# Design review: a minibinder for an Asp23/Gls24 family protein

The target, an Asp23/Gls24 family envelope stress response protein from Novibacillus thermophilus: MKTMEHQDWTPFDQTALGTVEIAPEVIEFIAGTAALDVEGVHALSGGFVGDIQEKLGRKNVRKGIRVRIGDQEVEVALSVIMVYGSSIPRVANELQHKVKQSIETMTSLTVKRVNVYVTGVAWDK

The starting 65-residue minibinder: GEVRTVPVGFRFRYEDPDGPFYRVYDLDTDTEIGVFNANDPEIDAINAAMQAIVDAAIEAYEAAQ

Here is the predicted structure of the unmutated complex.
């Protein structure tokens, strides 16, 4: 978009006072914090298969979190390492529920989707 | 004890609020493991299939030690 090519700052996109622009980093932080509270989650992983974002060295709480913010809704993908012996599908369901609940409680966004990627399993040998 | 990690590849697709079902994929073989509702008794059978994959990964890891 040429007339708006200075997209690194766009103060005039605030044509309607009361419009809330939520930075993806805020959603990532909310999701990551919620995910780490779920029993059966060992860690967030930066390991989306083929995910270049992992290489950028994001903080542990936001590591392995991807968000897509649309008009009043958000899609979230989580990449996690689970604890051996946990029921993997039950932990994934709890992750989804808790992340959705946290985002919708703290923002005005509707969570359309929470995809969970399990990229590893950790055990104490 | 030491904490060890083996790589696995599972994807759970969930659409809320209209989609009470889960689709689970094994990303290594690009195959669907199953489809279930979170309250469905089939969740235990799907978990057992996933645990078998995890156990095989752990066995391979330990054999390489």
């Amino acid at each position: 978009m040429k007339t708006m090519e200075h997209q690194d700052w766009t103060p005039f996109d605030q044509t309607a006072l009361g419009t809330v622009e939520i930075a993806p980093e805020v959603i990532e932080f909310i999701a990551g914090t919620a995910a780490l509270d779920v029993e059966g989650v060992h860690a967030l992983s930066g390991g989306f298969v083929g995910d270049i974002q992992e290489k950028l060295g994001r903080k542990n709480v936001r590591k392995g979190i991807r968000v897509r913010i649309g008009d009043q809704e958000v899609e979230v993908a989580l990449s996690v390492i689970m604890v051996y012996g946990s029921s993997i599908p039950r932990v994934a369901n709890e992750l989804q529920h808790k992340v959705k609940q946290s985002i919708e409680t703290m923002t005005s966004l509707t969570v359309k989707r929470v995809n969970v990627y399990v990229t590893g399993v950790a055990w104490d040998k | 004890g030491e904490v060890r990690t083996v790589p696995v590849g599972f994807r759970f697709r969930y659409e809320d609020p209209d989609g009470p079902f889960y689709r689970v994929y094994d990303l290594d073989t690009d195959t669907e493991i199953g489809v279930f509702n979170a309250n469905d008794p089939e969740i235990d059978a799907i978990n057992a299939a996933m645990q078998a994959i995890v156990d095989a990964a752990i066995e391979a890891y330990e054999a390489a030690q």

The site had two parts. The binder's first two strands and adjoining loops paired, backbone to backbone, with the target stretch from Lys112 to Lys125. The binder's helix lay against target Tyr84 to Arg90, where a loop entered a helix, and reached Trp123. All structures and binding outcomes here were computed, not measured.

## Design 1: p.Phe36Leu and p.Val54Phe

In the starting binder, which served as the first working design, Phe36 touched target Pro89, and helical Val54 touched target Tyr84 and Val121. With both replaced, the binder was predicted to fall far short of the working design. Leu36 kept its contact. Phe54 additionally reached target Ile88 and Val118, while binder Phe10 lost Ile88 and Phe12 lost Pro89. The new ring may have crowded its neighbours, though neither edit was tested alone.

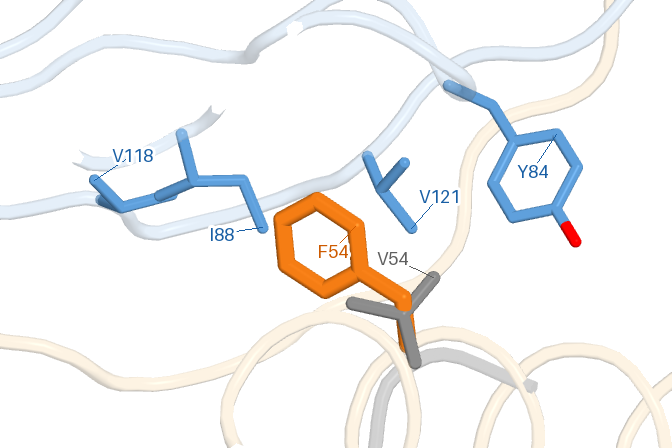
The p.Val54Phe edit, with the old side chain gray, the new one orange, and target Tyr84, Ile88, Val118 and Val121 blue. In every panel, a dashed line is a polar contact in that particular model; some don't hold up in repeat predictions, and the text doesn't count them.

## Design 2: p.Glu2His

Binder Glu2, in the N-terminal loop, made backbone hydrogen bonds with target Asp124 and Lys125. For the histidine variant, expected binding was on par with the working design's. His2 kept these bonds, which probably depended little on the side chain. The edit was not retained.

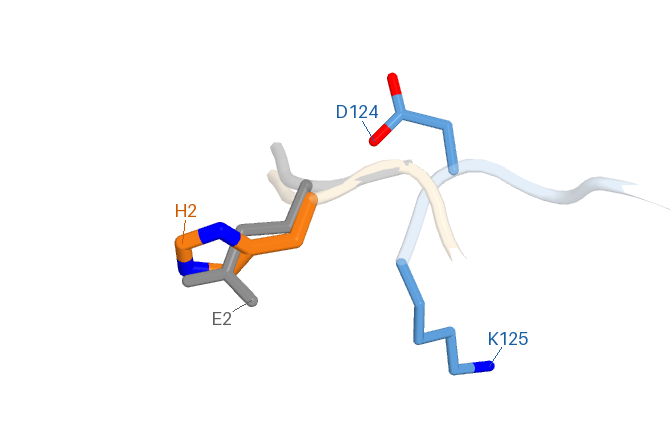
The p.Glu2His edit beside target Asp124 and Lys125.

## Design 3: p.Val6Lys and p.Val8Ile

Binder Val6 paired with target Val121 and leaned on Trp123; binder Val8 paired with target Thr119 and lay along Val118 to Gly120. The model said the edits weakened the interface. Lys6 only grazed target Val118, Ile8 paired with Val118 instead of Thr119, and binder Glu2 and Arg4 lost their backbone bonds. The strand appeared to have slipped out of register.

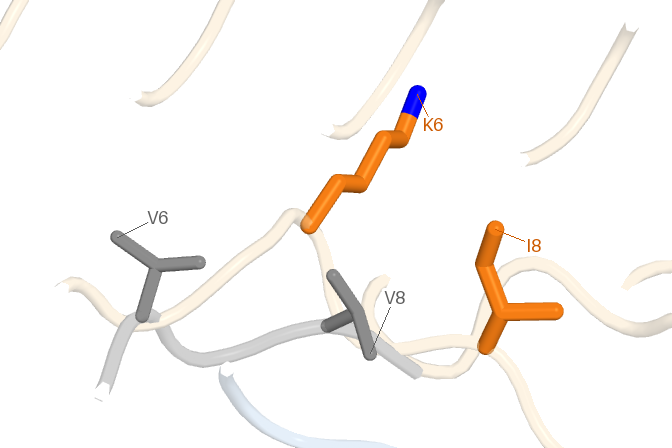
The p.Val8Ile and p.Val6Lys edits, with the old binder laid onto the new pose.

## Design 4: p.Asn47Tyr

From the binder's helix, Asn47 touched target Ser87 and Pro89 and hydrogen-bonded to the backbone of Ile88. With tyrosine there, contact with the target was predicted to weaken sharply. Tyr47 kept the packing but lost the bond, and binder Gln51 lost its bond to target Ser86. A short amide probably fitted against this backbone where a long ring could not.

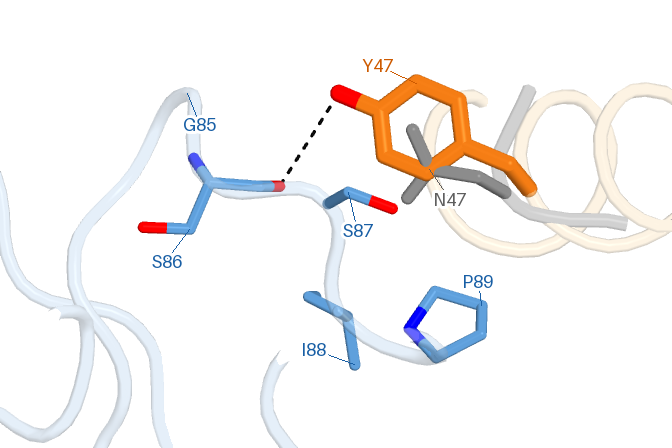
The p.Asn47Tyr edit beside target Gly85 to Pro89.

## Design 5: p.Val8Asn and p.Tyr14Gln

Binder Val8 held target Val118 to Gly120, and Tyr14, on the binder's second strand, touched target Gln96. Relative to the working design, the edits made a poorer predicted binder. Gln14 kept Gln96 and bonded to the backbone of target Val114, but Asn8 made no lasting contact, and binder Glu15 lost its salt bridge to target Arg113. Losing valine's nonpolar packing was a plausible, unisolated cause.

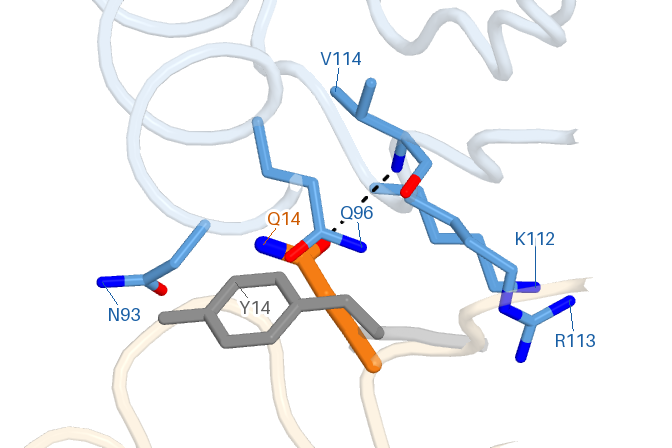
The p.Tyr14Gln edit with target Gln96, Arg113 and Val114.

## Design 6: p.Phe12Val and p.Gln51Ile

Binder Phe12 paired with target Val116 and covered it along with Ile88, Pro89, Ala92 and Val118. Binder Gln51 bonded to the backbone of target Ser86. According to the prediction, the variant bound much like the working design, which stayed in place. Val12 kept only the pairing and Ala92, while Ile51 traded the hydrogen bond for packing against target Ile88. Either the ring was dispensable or the edits offset each other.

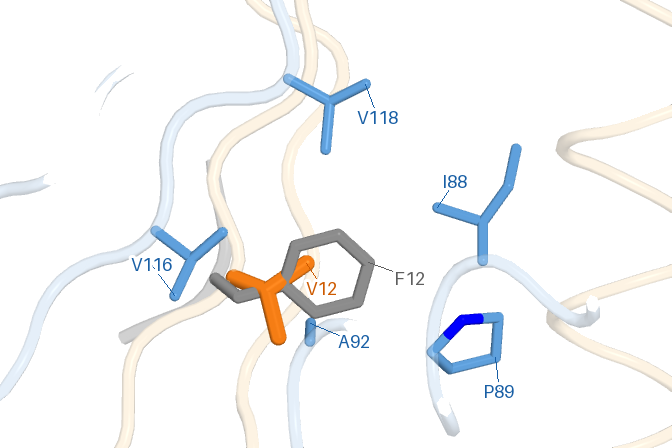
The p.Phe12Val edit among target Ile88, Pro89, Ala92, Val116 and Val118.

## Design 7: p.Val6Arg and p.Ile58Pro

Binder Val6 contacted target Val121 and Trp123, and helical Ile58 rested on target Tyr84 and Trp123. In the computed assessment, the variant badly underperformed the working design. Arg6 preserved valine's contacts, but Pro58 had no stable partner and binder Tyr61 lost Trp123. Proline, which lacks the amide hydrogen a helix needs, was the likelier cause.

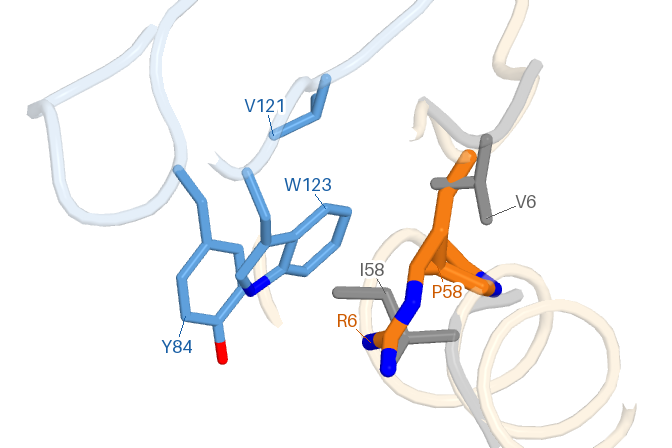
The p.Val6Arg and p.Ile58Pro edits with target Tyr84, Val121 and Trp123.

## Design 8: p.Arg11Leu

Arg11, on the binder's second strand, lay against target Tyr117. For the leucine variant, binding was expected to be stronger, and it became the working design. Leu11 kept Tyr117, and binder Tyr14 gained a backbone hydrogen bond with target Arg113, although Glu15 lost its salt bridge there. Leucine probably suited the aromatic surface better than a flexible, charged chain did.

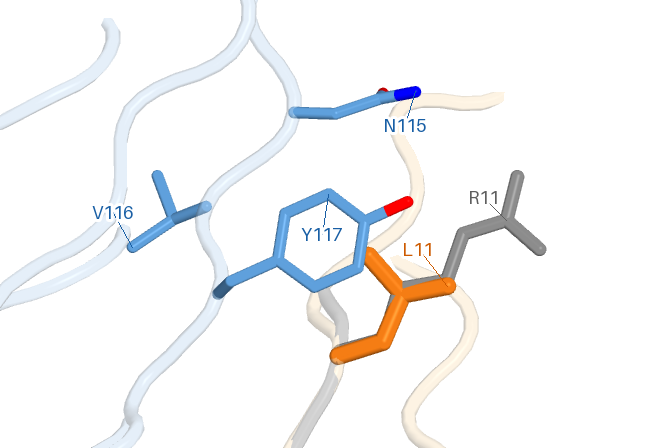
The p.Arg11Leu edit beside target Asn115, Val116 and Tyr117.

## Design 9: p.Phe10Leu and p.Glu62Met

Binder Phe10 touched target Ile88 and Val118 and paired with the latter; binder Glu62 merely brushed target Trp123. The model said the edits greatly weakened the interface. Both new residues kept the old contacts, and binder Tyr14 lost its bond with target Arg113, which hardly explained so large a drop. Leucine may have filled the space less completely.

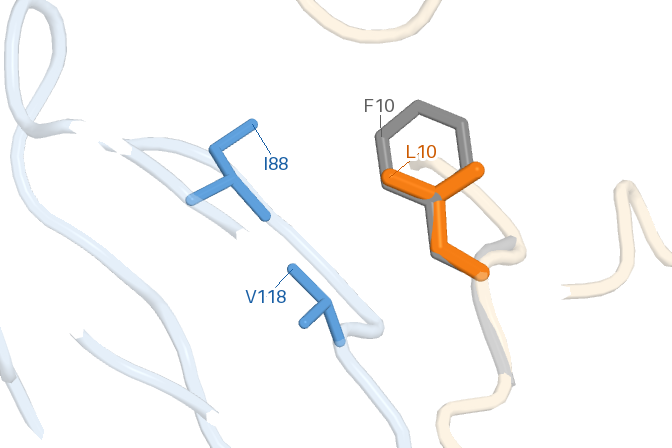
The p.Phe10Leu edit with target Ile88 and Val118.

## Design 10: p.Glu2Arg and p.Phe12Leu

Binder Glu2 bonded to target Asp124 and Lys125, while binder Phe12 covered target Ile88, Pro89, Ala92 and Val118. With both edits applied, contact was predicted to strengthen, and both were carried forward. Arg2 kept only the Lys125 bond. Leu12 kept Pro89, Ala92 and the backbone pairing with target Val116. These reduced contacts did not explain the gain, though leucine may have fitted more easily.

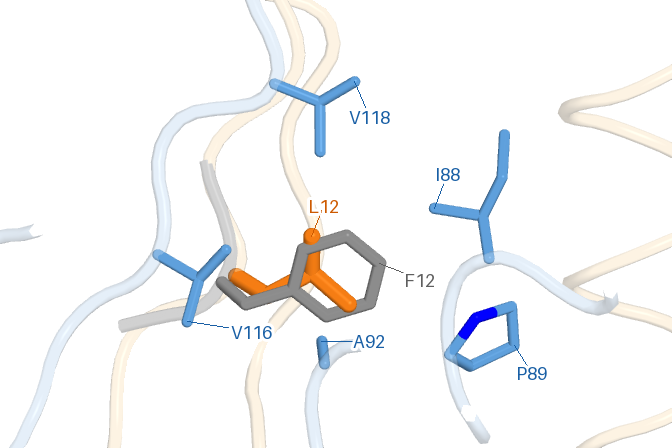
The p.Phe12Leu edit among target Ile88, Pro89, Ala92, Val116 and Val118.

## Design 11: p.Thr5Ile and p.Ala38Thr

Binder Thr5 touched target Ala122, and Ala38, in a binder loop, skimmed target Arg90 and Asn93. Relative to the working design, the edits gave a roughly equivalent predicted binder and were left behind. Ile5 added target Ile81, and Thr38 settled against Asn93. These contacts were perhaps too peripheral to matter.

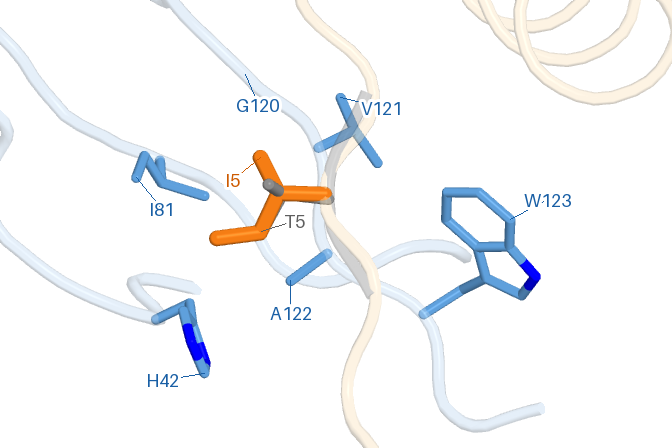
The p.Thr5Ile edit near target Ile81 and Ala122.

## Design 12: p.Phe10Tyr and p.Met50Asp

Binder Phe10 and helical Met50 both touched target Ile88, with Phe10 also holding target Val118. According to the prediction, the variant bound far worse than the working design. Tyr10 lost its packing and backbone pairing, Asp50 stayed against Ile88, and binder Leu12 lost target Pro89 and Ala92. Burying a hydroxyl and a charge in this nonpolar patch was probably costly, in unknown shares.

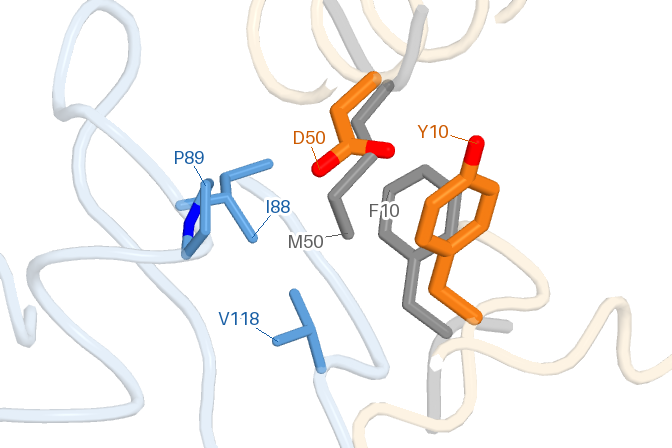
The p.Phe10Tyr and p.Met50Asp edits with target Ile88, Pro89 and Val118.

## Design 13: p.Arg4Tyr

Arg4, on the binder's first strand, paired with target Trp123 and lay against it. As modelled, the variant performed like the working design and was not adopted. Tyr4 kept both interactions and also touched target Lys125, suggesting that backbone pairing mattered more here than the side chain.

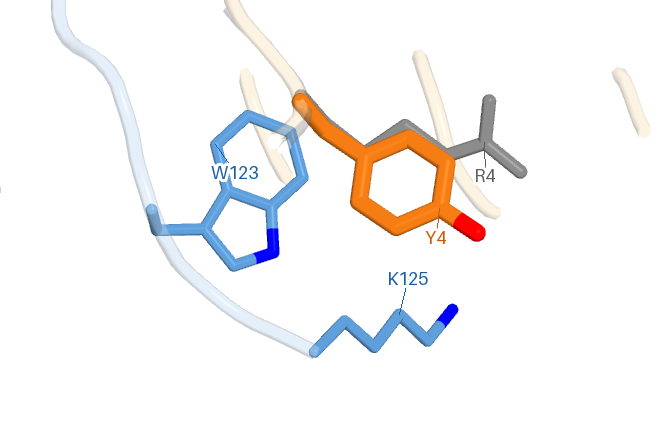
The p.Arg4Tyr edit beside target Trp123 and Lys125.

## Design 14: p.Val3Trp and p.Ile43Leu

Binder Val3 scarcely reached target His42 and Ala122 to Asp124; helical Ile43 touched target Pro89 and Arg90. For this variant, expected binding was weaker than the working design's. Trp3 pressed against valine's neighbours and target Val83, while Leu43 kept both partners. The contacts left the loss unexplained, but added bulk or altered branching may have strained the fit.

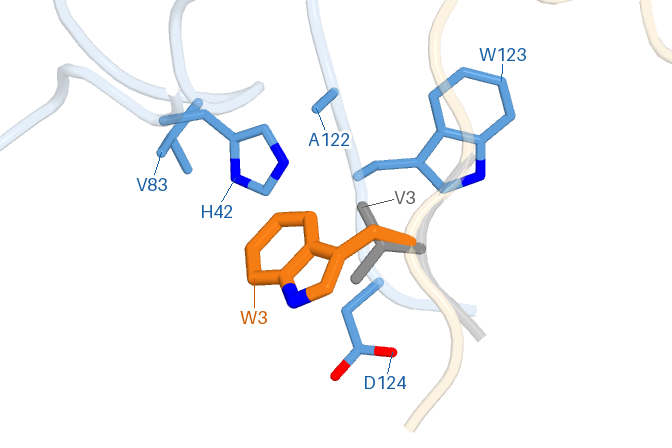
The p.Val3Trp edit with target His42, Val83 and Ala122 to Asp124.

## Design 15: p.Val6Ala and p.Leu12Lys

Binder Val6 leaned on target Trp123, and binder Leu12 on target Pro89 and Ala92. The model said the edits weakened the interface severely. Ala6 kept its contacts. Lys12 hydrogen-bonded to target Asn93 and Gln96, but both it and binder Phe36 lost Pro89. The new bonds probably could not repay placing a charge in a nonpolar site, though the smaller Ala6 may also have contributed.

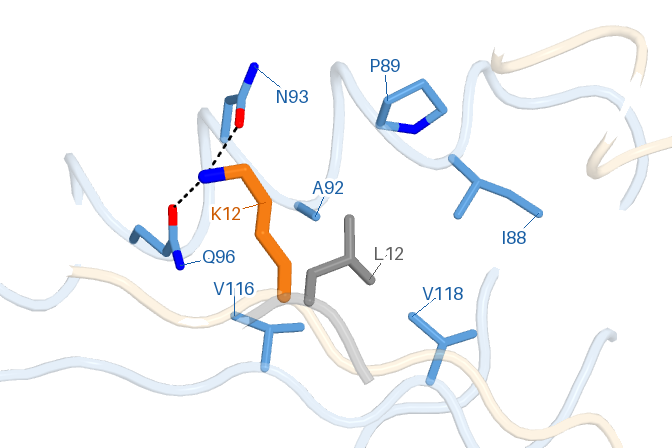
The p.Leu12Lys edit among target Pro89, Ala92, Asn93 and Gln96.

## Design 16: p.Phe36Tyr

Phe36, on the binder's fourth strand, rested on target Pro89. With tyrosine there, predicted binding was essentially unchanged, and phenylalanine stayed. Tyr36 kept the packing and hydrogen-bonded to target Asn93 and the Pro89 backbone, while binder Tyr22 lost its packing against Asn93. The new bonds may simply have replaced bonds to water.

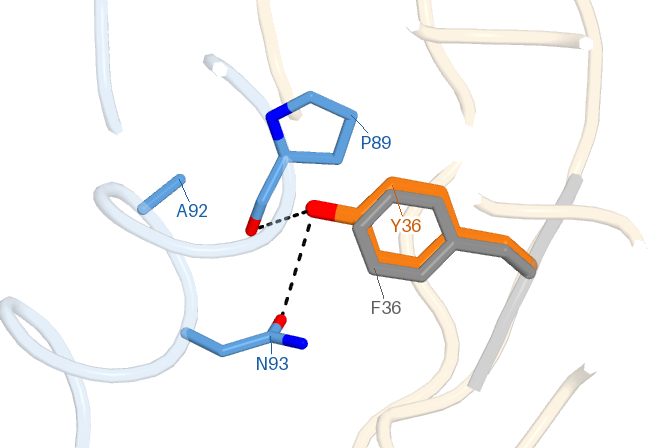
The p.Phe36Tyr edit beside target Pro89, Ala92 and Asn93.

## Design 17: p.Tyr14Lys and p.Pro17Val

Binder Tyr14 touched target Gln96 and Arg113 and made a backbone hydrogen bond with Asn115. Pro17, in a binder loop, had no consistent partner. Relative to the working design, the edits made a better predicted binder, and both were kept. Lys14 retained only Gln96, while Val17 reached target Lys112. That packing or a freer loop may have helped, but neither edit was isolated.

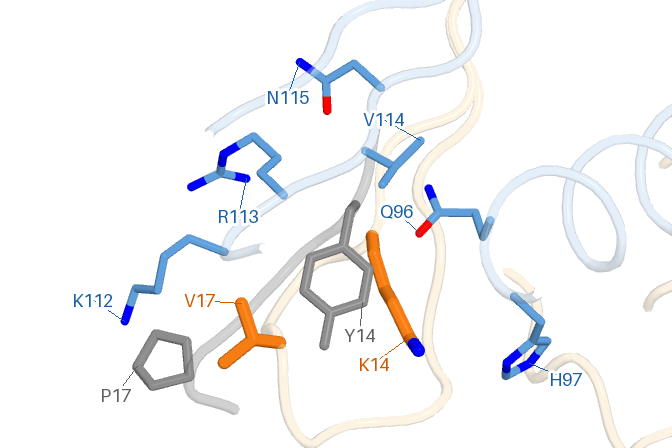
The p.Tyr14Lys and p.Pro17Val edits with target Gln96, Lys112, Arg113 and Asn115.

## Design 18: p.Arg2Glu and p.Val3Thr

Binder Arg2 paired with target Lys125, and binder Val3 lay loosely by target His42 and Ala122 to Asp124. According to the prediction, the variant bound about as well as the working design, which was retained. Glu2 kept the pairing and Thr3 hydrogen-bonded to Asp124. This hinted that Leu12 drove the gain in design 10, although Thr3 could have masked a loss.

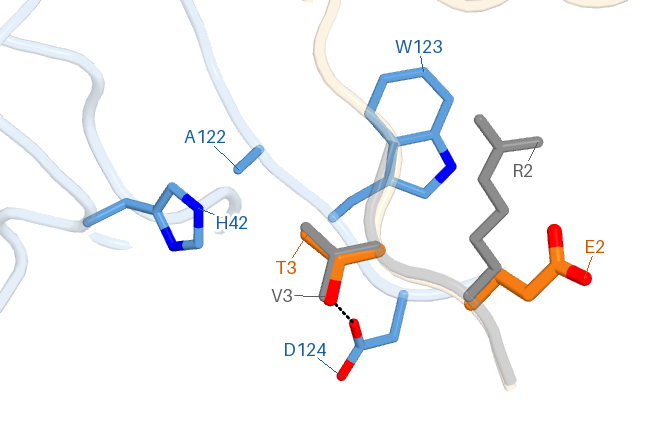
The p.Val3Thr and p.Arg2Glu edits near target His42 and Ala122 to Asp124.

## The best design and what the target wants

Design 17 was the best overall, predicted to bind far better than the start, with a confidently modelled interface. It carried p.Glu2Arg, p.Arg11Leu, p.Phe12Leu, p.Tyr14Lys and p.Pro17Val.

Its sequence: GRVRTVPVGFLLRKEDVDGPFYRVYDLDTDTEIGVFNANDPEIDAINAAMQAIVDAAIEAYEAAQ

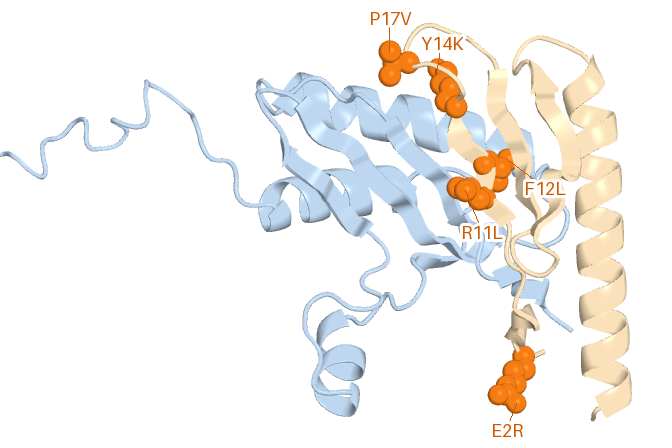
The final complex, with the target pale blue, the binder pale orange, and side chains that differ from the start as orange spheres.

The predictions favored a binder that held its strand register, pairing positions 4, 6, 8, 10 and 12 with target Trp123, Val121, Thr119, Val118 and Val116. Along that seam they favored nonpolar side chains: valines at 6 and 8, phenylalanine at 10 against target Ile88 and Val118, leucine at 11 on target Tyr117, and leucine at 12 by target Pro89 and Ala92. Further along, binder Lys14 and Val17 were favored as a pair.

In the binder's helix, the predictions favored Asn47 bonded to the target backbone, with nonpolar Met50, Val54 and Ile58 alongside. Of all these preferences, only Leu11 and Asn47 rested on single edits. Binder positions 2, 4, 5 and 38 tolerated the changes tried, and 36 accepted either phenylalanine or tyrosine.

The predictions argued against polar or charged groups at binder positions 8, 10, 12 and 50, large rings at 47 and 54, and proline in the helix. Extra contacts did not reliably improve predicted binding, least of all when they came at the cost of backbone hydrogen bonds or the packing around target Ile88 and Pro89.